# Mutating a nanobody against a Lysobacter LprI-domain protein

The target is the lysozyme inhibitor LprI N-terminal domain-containing protein from an unclassified Lysobacter.

Target sequence: MLLPILLAAATCGLPPDSNLDSVIAFGNSTSYPLGMKTCKQLFPEHSDAYDAALKEWKAANVDKVKAGRGIIAEEGRRTGVDTIGMIRDNQIWLDERLRAAPKEQQTNSCNQLLKEIRGDGDGDPASGSNG

Starting nanobody, numbered sequentially along the chain: QVQLVESGGGLVQAGDSLRLSCAASGRWSSFPNMGWFRQAPGKERERVASINRPFGLMDYADSVKGRFTISRDNAKRTLYLQMNTLKPEDTAVYYCAATLVQIDRYWGQGTQVTVSS

The two are predicted to dock like this:
Amino acid sequence: MLLPILLAAATCGLPPDSNLDSVIAFGNSTSYPLGMKTCKQLFPEHSDAYDAALKEWKAANVDKVKAGRGIIAEEGRRTGVDTIGMIRDNQIWLDERLRAAPKEQQTNSCNQLLKEIRGDGDGDPASGSNG
Amino acid sequence: QVQLVESGGGLVQAGDSLRLSCAASGRWSSFPNMGWFRQAPGKERERVASINRPFGLMDYADSVKGRFTISRDNAKRTLYLQMNTLKPEDTAVYYCAATLVQIDRYWGQGTQVTVSS
Repeated sequence: MLLPILLAAATCGLPPDSNLDSVIAFGNSTSYPLGMKTCKQLFPEHSDAYDAALKEWKAANVDKVKAGRGIIAEEGRRTGVDTIGMIRDNQIWLDERLRAAPKEQQTNSCNQLLKEIRGDGDGDPASGSNG
Repeated sequence: QVQLVESGGGLVQAGDSLRLSCAASGRWSSFPNMGWFRQAPGKERERVASINRPFGLMDYADSVKGRFTISRDNAKRTLYLQMNTLKPEDTAVYYCAATLVQIDRYWGQGTQVTVSS
């Protein structure tokens, strides 16, 4: 009966460890395609690079995205929150902000998104080092 | 497991500045959304500022626009909130948060900010 106060710290209820990669991949699967669609409209001269990066990312993450979607949908059922709808609304909000941004910011955002999709940030899966 | 630890809170006077830090462990670099939330006594927790890493886009609550700045240092795995021109109504516990998909929040323990008039 009296769990709600302590459950405020139940911070989304997602499992803390083994499923984070899948949830992250699902989140990216909702933002990367919309972002790349918008970036292609803004910078059509880069369309081939955008399409190639997204295609590679999707191929590498098929299973994780499927698993992540299941986790998010189950959390929505458990809590009564429209979790899928909230994610969609957030992507629409990001798209509106990107489209409304000054051209320099659009350039920077699309360049950064491409780096993120390619894994050029701090992830280093192709290093080959043991470590 | 992600752990977030806030620091930098304290008691200051109206008009002062503070810089909050949020140190993160675990999968910091994987989180696309990070932000600061605050909760004043008797009020609901509210978003103060957020940053979306893939796009480099930031958002602020209307009440803090122009006074607060969120920033992210990936090398130090630290999220910052620079709070300038503080007002008594900024008094709250400030929480660092990281989210994967907007509904799954990982919270720090909070750091108290008290602004006296």

Every structure and binding outcome here is a model's prediction, and none has been measured.

Round 1. The nanobody gets threonine in place of Ser29, which has no steady target contact, and proline in place of Gly56, which grazes the target's Gln105 and Gln112. Our model estimates that the pair greatly diminishes binding, so both are dropped. No reliable pose emerges, though rigid proline may forbid a backbone shape that glycine allows in CDR2.

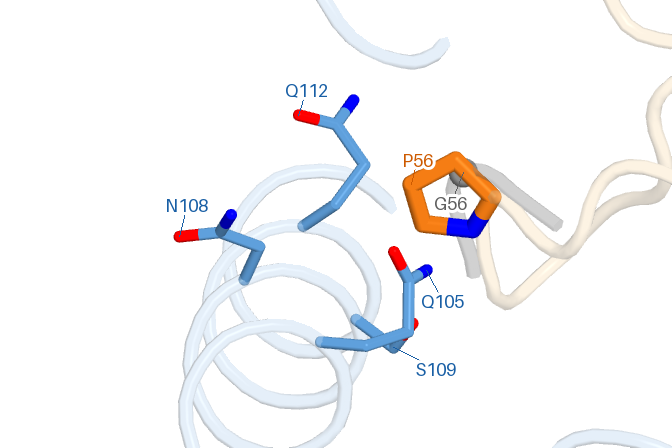
Proline (orange) in place of Gly56 (gray), with the target's Gln105, Ser109 and Gln112 in blue. The close-ups each come from a single predicted structure, whose polar contacts are dashed; some don't hold up in repeat predictions, and the text doesn't count them.

Round 2. Tyrosine goes in place of Asn52, which packs against the target's Leu94, and proline in place of Gln102, which rests on its Asn90. Versus the starting nanobody, this variant is predicted to bind better, and it becomes the working design. In a shifted pose, Tyr52 keeps Leu94 and hydrogen bonds to the target's Ser31, while Pro102 meets Thr83 and Met86. Both rings plausibly suit these largely nonpolar surfaces, and either could be responsible.

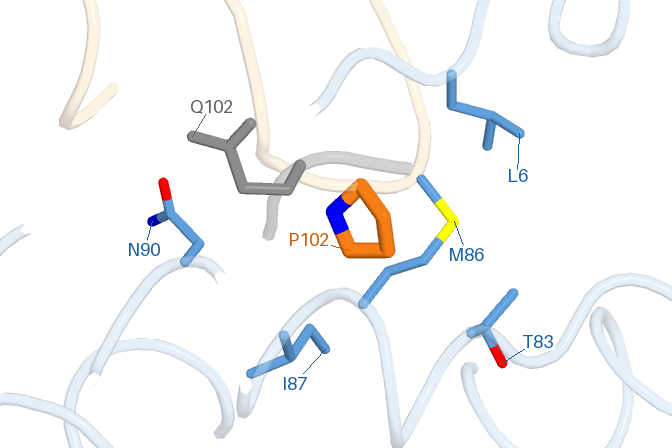
Proline in place of Gln102, near the target's Thr83, Met86, Ile87 and Asn90.

Round 3. Next come isoleucine in place of Pro54, whose backbone hydrogen bonds to that of the target's Leu113, and phenylalanine in place of Tyr106, which touches its Leu14. Predicted binding after these mutations is about the same, and neither is kept. Ile54 packs against the target's Tyr32, Leu94 and Leu113, but Phe106 loses Leu14 and the nanobody's Arg27 loses its salt bridge to Asp21. Gains and losses may cancel.

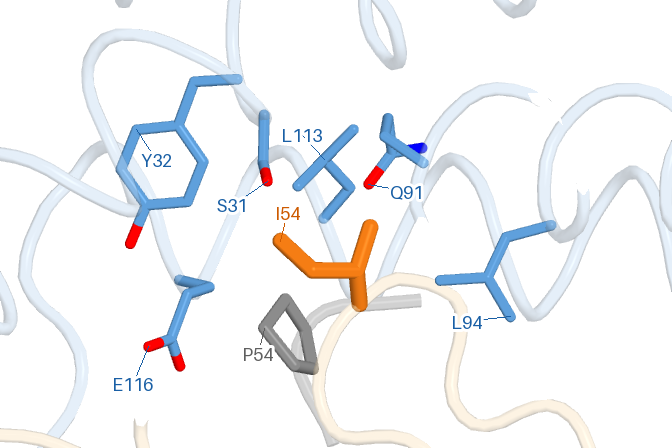
Isoleucine in place of Pro54, near the target's Tyr32, Leu94 and Leu113.

Round 4. We try glutamine in place of Gly56, still grazing the target's Gln105 and Gln112, and tyrosine in place of Asp59, which touches its Trp93 and forms a salt bridge with Arg97. The variant shows sharply reduced binding in the model and is set aside. Gln56 leans on Gln112, and Tyr59 keeps both neighbors but cannot pair charges with Arg97. The lost bridge, the lost glycine or both could be to blame.

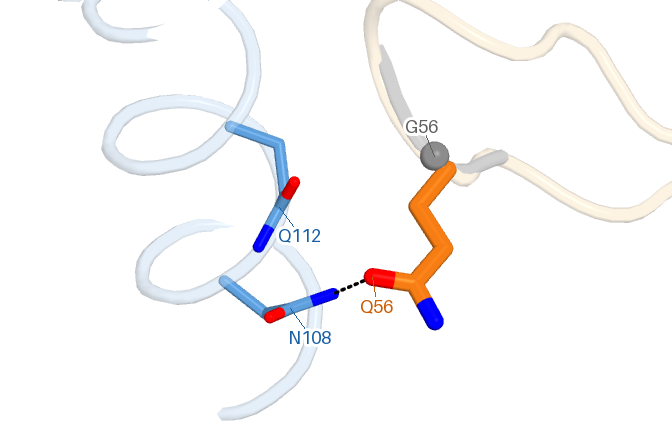
Glutamine in place of Gly56, beside the target's Asn108 and Gln112.

Round 5. This round puts histidine in place of Pro54, valine in place of Leu100 and phenylalanine in place of Pro102. The old residues contact, respectively, the target's Leu113 backbone, Leu20 and Ile24, and Thr83 and Met86. The model estimates a steep drop in binding, so the working design stays. With no trustworthy pose, contacts cannot tell us which mutation is costly.

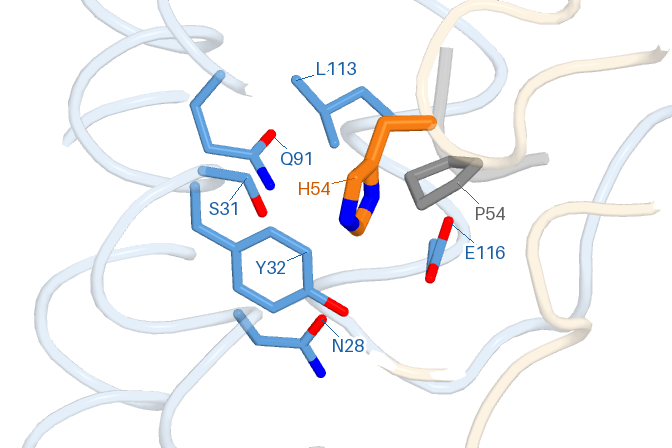
Histidine in place of Pro54, near the target's Ser31, Tyr32 and Leu113.

Round 6. Valine in place of Leu100, which lies against the target's Leu20 and Ile24, is now paired with glycine in place of Asn33, which only brushes its Leu3 and Asn90. Versus the working design, the variant is expected to bind far worse, and it is discarded. Val100 keeps both partners, Gly33 has no steady contact, and the pose shifts, breaking the hydrogen bonds from the nanobody's Tyr52 and Pro54. The shorter valine or a looser CDR1 might disturb the fit.

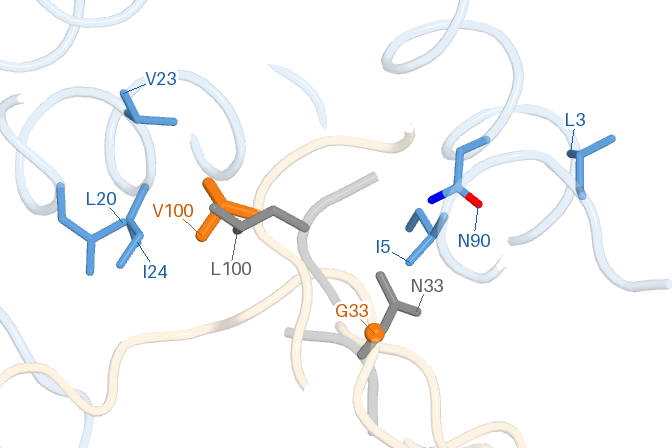
Valine in place of Leu100 and glycine in place of Asn33, near the target's Leu3, Leu20, Ile24 and Asn90.

Round 7. Isoleucine in place of Pro54, the backbone partner of the target's Leu113, returns on its own. Modelled binding after this mutation is stronger, and it joins the working design. Ile54 packs against the target's Ser31, Gln91 and Leu113, and the nanobody's Phe55 gains contact with Asp95 and Ser109. The branched hydrophobic side chain probably fills this space well enough to outweigh the hydrogen bonds lost at positions 52 and 54. In hindsight, phenylalanine at 106 likely masked this benefit in round 3.

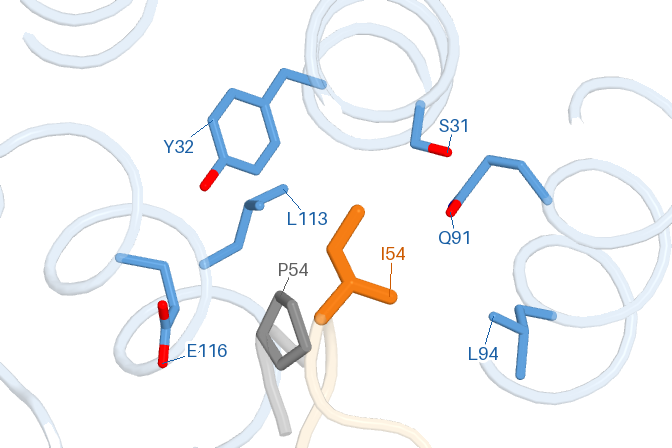
Isoleucine in place of Pro54, among the target's Ser31, Gln91 and Leu113.

Round 8. The mutations are isoleucine in place of Arg53, which forms a salt bridge with the target's Glu116, and methionine in place of Ile54, which touches its Ser31, Gln91 and Leu113. The variant shows greatly reduced predicted binding, and neither is kept. The model finds no dependable pose. Isoleucine cannot offer Glu116 a positive charge, though methionine may also fit poorly.

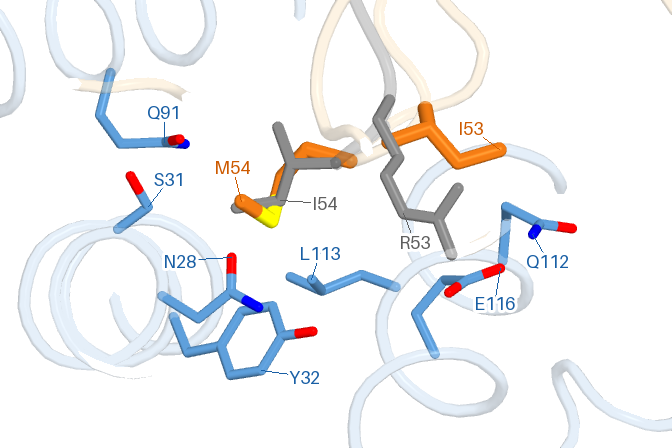
Isoleucine in place of Arg53 and methionine in place of Ile54, near the target's Gln91, Leu113 and Glu116.

Round 9. The only mutation is methionine in place of Arg53, the salt bridge partner of the target's Glu116. Our model estimates that it severely diminishes binding, so arginine stays. Again no pose is convincing. Methionine is long and flexible like arginine but uncharged, which suggests that the charged tip matters here.

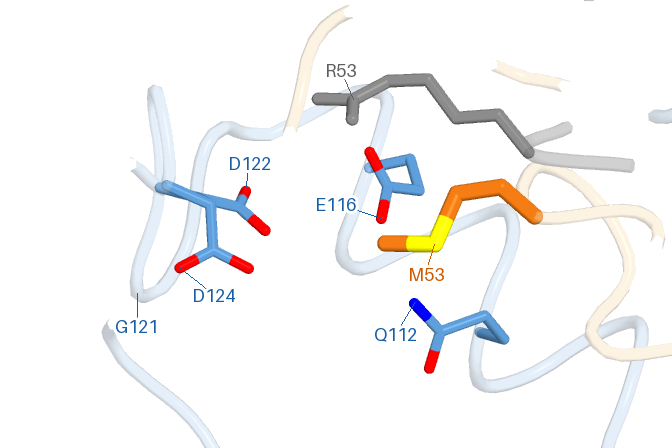
Methionine in place of Arg53, near the target's Gln112 and Glu116.

Round 10. Lysine goes in place of Arg53, opposite the target's Glu116, and glycine in place of Phe55. That ring packs against the target's Gly35, Leu94, Asp95, Leu98, Ser109 and Leu113, while the residue also makes a backbone hydrogen bond with Ser109. Versus the working design, the pair is predicted to bind much worse and is dropped. No pose is reliable. Lysine retains the charge, so an emptied hydrophobic pocket is a natural suspect, though lysine may also be a poor substitute.

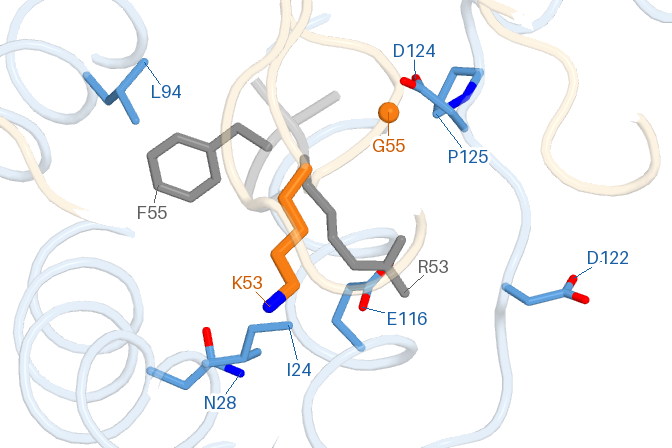
Glycine in place of Phe55 and lysine in place of Arg53, laid onto the earlier pose near the target's Leu94 and Glu116.

Round 11. We put leucine in place of Phe31, alanine in place of Phe55 and tryptophan in place of Ile103. The old residues sit against the target's Leu20, its leucine-lined pocket and its Met86, respectively. Computed binding afterward is far weaker, and the working design stands. Leu31 loses Leu20, and Ala55 holds only Ser109. Trp103 spreads across the target's Ile72, Glu75, Thr83, Met86 and Ile87, but any benefit seems outweighed by the two missing phenylalanines.

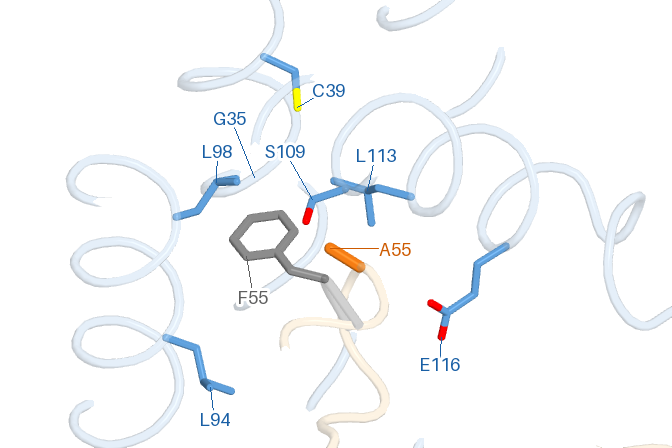
Alanine in place of Phe55, with the target's Leu94, Leu98, Ser109 and Leu113.

Round 12. Alanine goes in place of Trp28 and arginine in place of Asp104, neither of which steadily touches the target in the working design. The variant shows improved binding in the model, and both mutations are carried forward. The new side chains make no steady contact either, so direct contacts do not explain the gain. The pose does shift, bringing the nanobody's Phe31 onto the target's Ile24 and giving Arg53 a backbone hydrogen bond with Gln112.

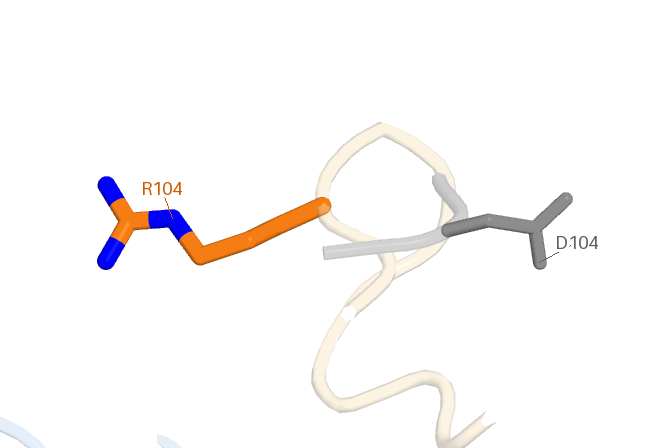
Arginine in place of Asp104, with the old nanobody laid onto the new pose and no target residue close enough to draw.

Round 13. The nanobody receives phenylalanine in place of Ala28, threonine in place of Met58 and phenylalanine in place of Ile103. Ala28 has no steady partner, Met58 makes a backbone hydrogen bond with the target's Arg97, and Ile103 touches its Glu75 and Thr83. Our model estimates that the trio boosts binding, making it the working design. Phe28 reaches the target's Leu14, Thr58 keeps the hydrogen bond, and Phe103 adds Ile72, Met86 and Ile87. Covering more hydrophobic surface is a likely reason, though no single mutation can claim the credit.

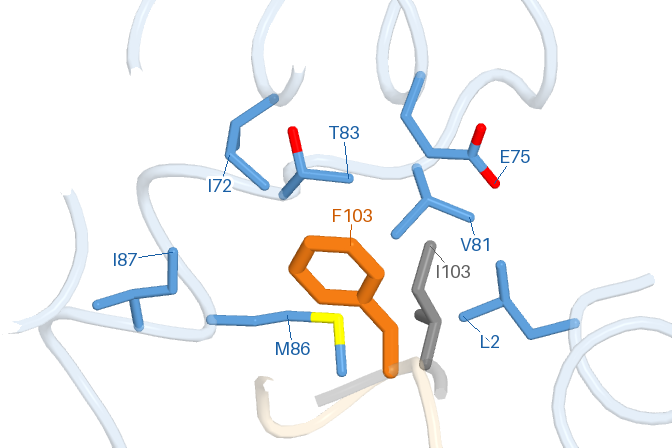
Phenylalanine in place of Ile103, among the target's Ile72, Glu75, Thr83, Met86 and Ile87.

Round 14. We try asparagine in place of Phe55, which fills the target's leucine-lined pocket, and serine in place of Gly56, which skims its Gln105 and Gln112. Versus the working design, the variant is expected to bind far worse, and it is left behind. Asn55 retains only Ser109, and Ser56 makes just glancing contacts. A small polar amide probably suits the pocket poorly, and losing glycine may add strain.

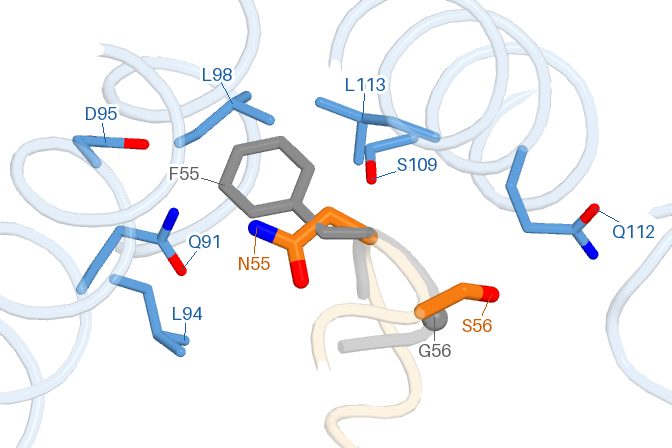
Asparagine in place of Phe55 and serine in place of Gly56, near the target's Leu94, Ser109, Gln112 and Leu113.

Round 15. Lysine in place of Arg53 and glycine in place of Phe55 are tried on the updated working design, where the old residues still engage the target's Glu116 and the pocket. Predicted binding after the pair is much weaker, so neither is adopted. This time there is a pose: Lys53 touches Glu116 without a salt bridge, and Gly55 keeps only the backbone hydrogen bond with Ser109. Both losses likely matter, and positive charge alone apparently does not secure the bridge.

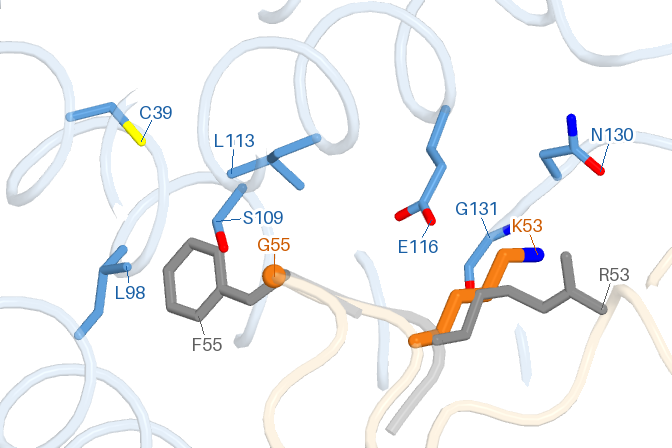
Glycine in place of Phe55 and lysine in place of Arg53, near the target's Leu98, Ser109, Leu113 and Glu116.

Round 16. Here we have lysine in place of Arg27, isoleucine in place of Arg53 and leucine in place of Phe55. Arg27 touches the target's Leu20 and forms salt bridges with its Asp17 and Asp21, while the other two hold Glu116 and the pocket. The variant shows heavily reduced binding in the prediction and is dropped. Lys27 loses Asp17, Ile53 hardly reaches Glu116, and Leu55 meets only Ser109 and Leu113. Given round 9, losing Arg53 could be enough, but leucine also seems to underfill the pocket.

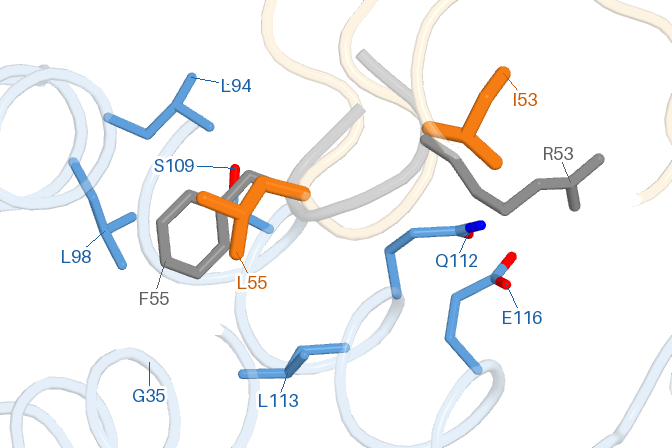
Leucine in place of Phe55 and isoleucine in place of Arg53, near the target's Leu94, Leu98, Leu113 and Glu116.

Round 17. Serine goes in place of Pro32, isoleucine in place of Leu57 and asparagine in place of Thr99. Only Leu57 has a steady target partner, Gln105. Our model estimates that the set boosts binding, and all three are kept. Ile57 now lies against the target's Trp93, Leu94 and Arg97, plausibly a better home for a hydrophobic side chain. Ser32 and Asn99 make no steady contact but may reshape their loops, since in the shifted pose the nanobody's Gln1, Ser29 and Ser30 reach the target's Asp17, Gly123 and Ile24.

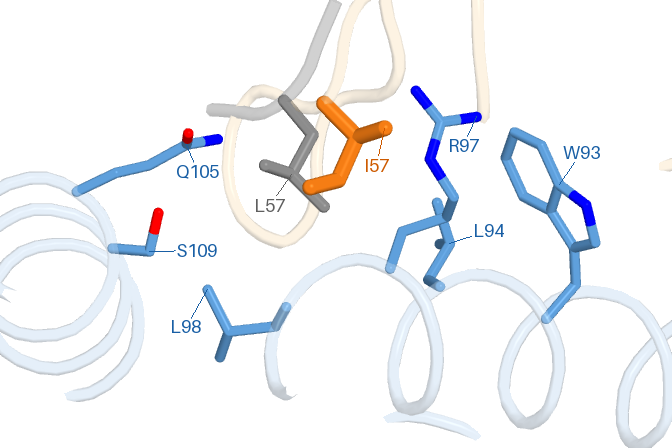
Isoleucine in place of Leu57, near the target's Trp93, Leu94, Arg97 and Gln105.

The round 17 design is the best overall, combining the mutations from rounds 2, 7, 12, 13 and 17. It has a confidently modelled interface and is predicted to bind far better than the starting nanobody.

Final sequence: QVQLVESGGGLVQAGDSLRLSCAASGRFSSFSNMGWFRQAPGKERERVASIYRIFGITDYADSVKGRFTISRDNAKRTLYLQMNTLKPEDTAVYYCAANLVPFRRYWGQGTQVTVSS

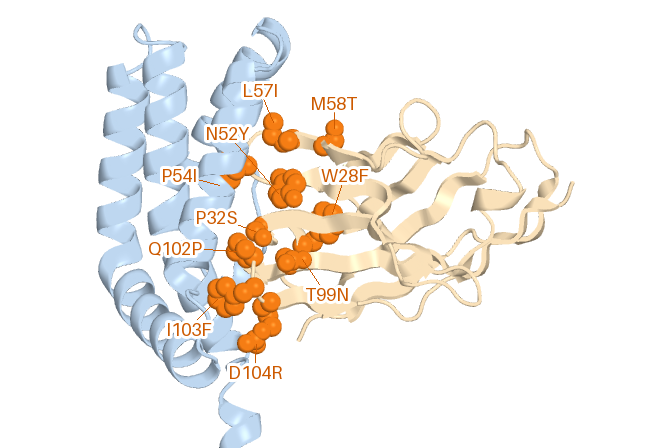
The final complex, with the target in pale blue, the nanobody in pale orange and the side chains that differ from the start as orange spheres.

So what does this target want? The predictions favor a hydrophobic CDR2 pressed against its helices. Phenylalanine at 55 fills the pocket lined by the target's Leu94, Leu98 and Leu113, and isoleucine at 54 adds packing beside it, the one gain traced to a single mutation. Tyrosine at 52 and isoleucine at 57 cover the target's Trp93 and Leu94. In CDR3, the favored design has Leu100 on the target's Leu20 and Ile24, and Pro102 and Phe103 on the patch around Met86 and Ile87.

The predictions also favor matched charges, most clearly arginine at 53 opposite the target's Glu116. The nanobody's Arg27 pairs with Asp21 and its Asp59 with Arg97. Arg104 ends up paired with the target's Glu75, although it also sits near the like-charged Arg78.

Above all, the model argues against replacing Arg53. Every variant that shrinks Phe55, replaces Gly56 or shortens Leu100 to valine also has much weaker predicted binding, though each carries other mutations, so those warnings are less certain.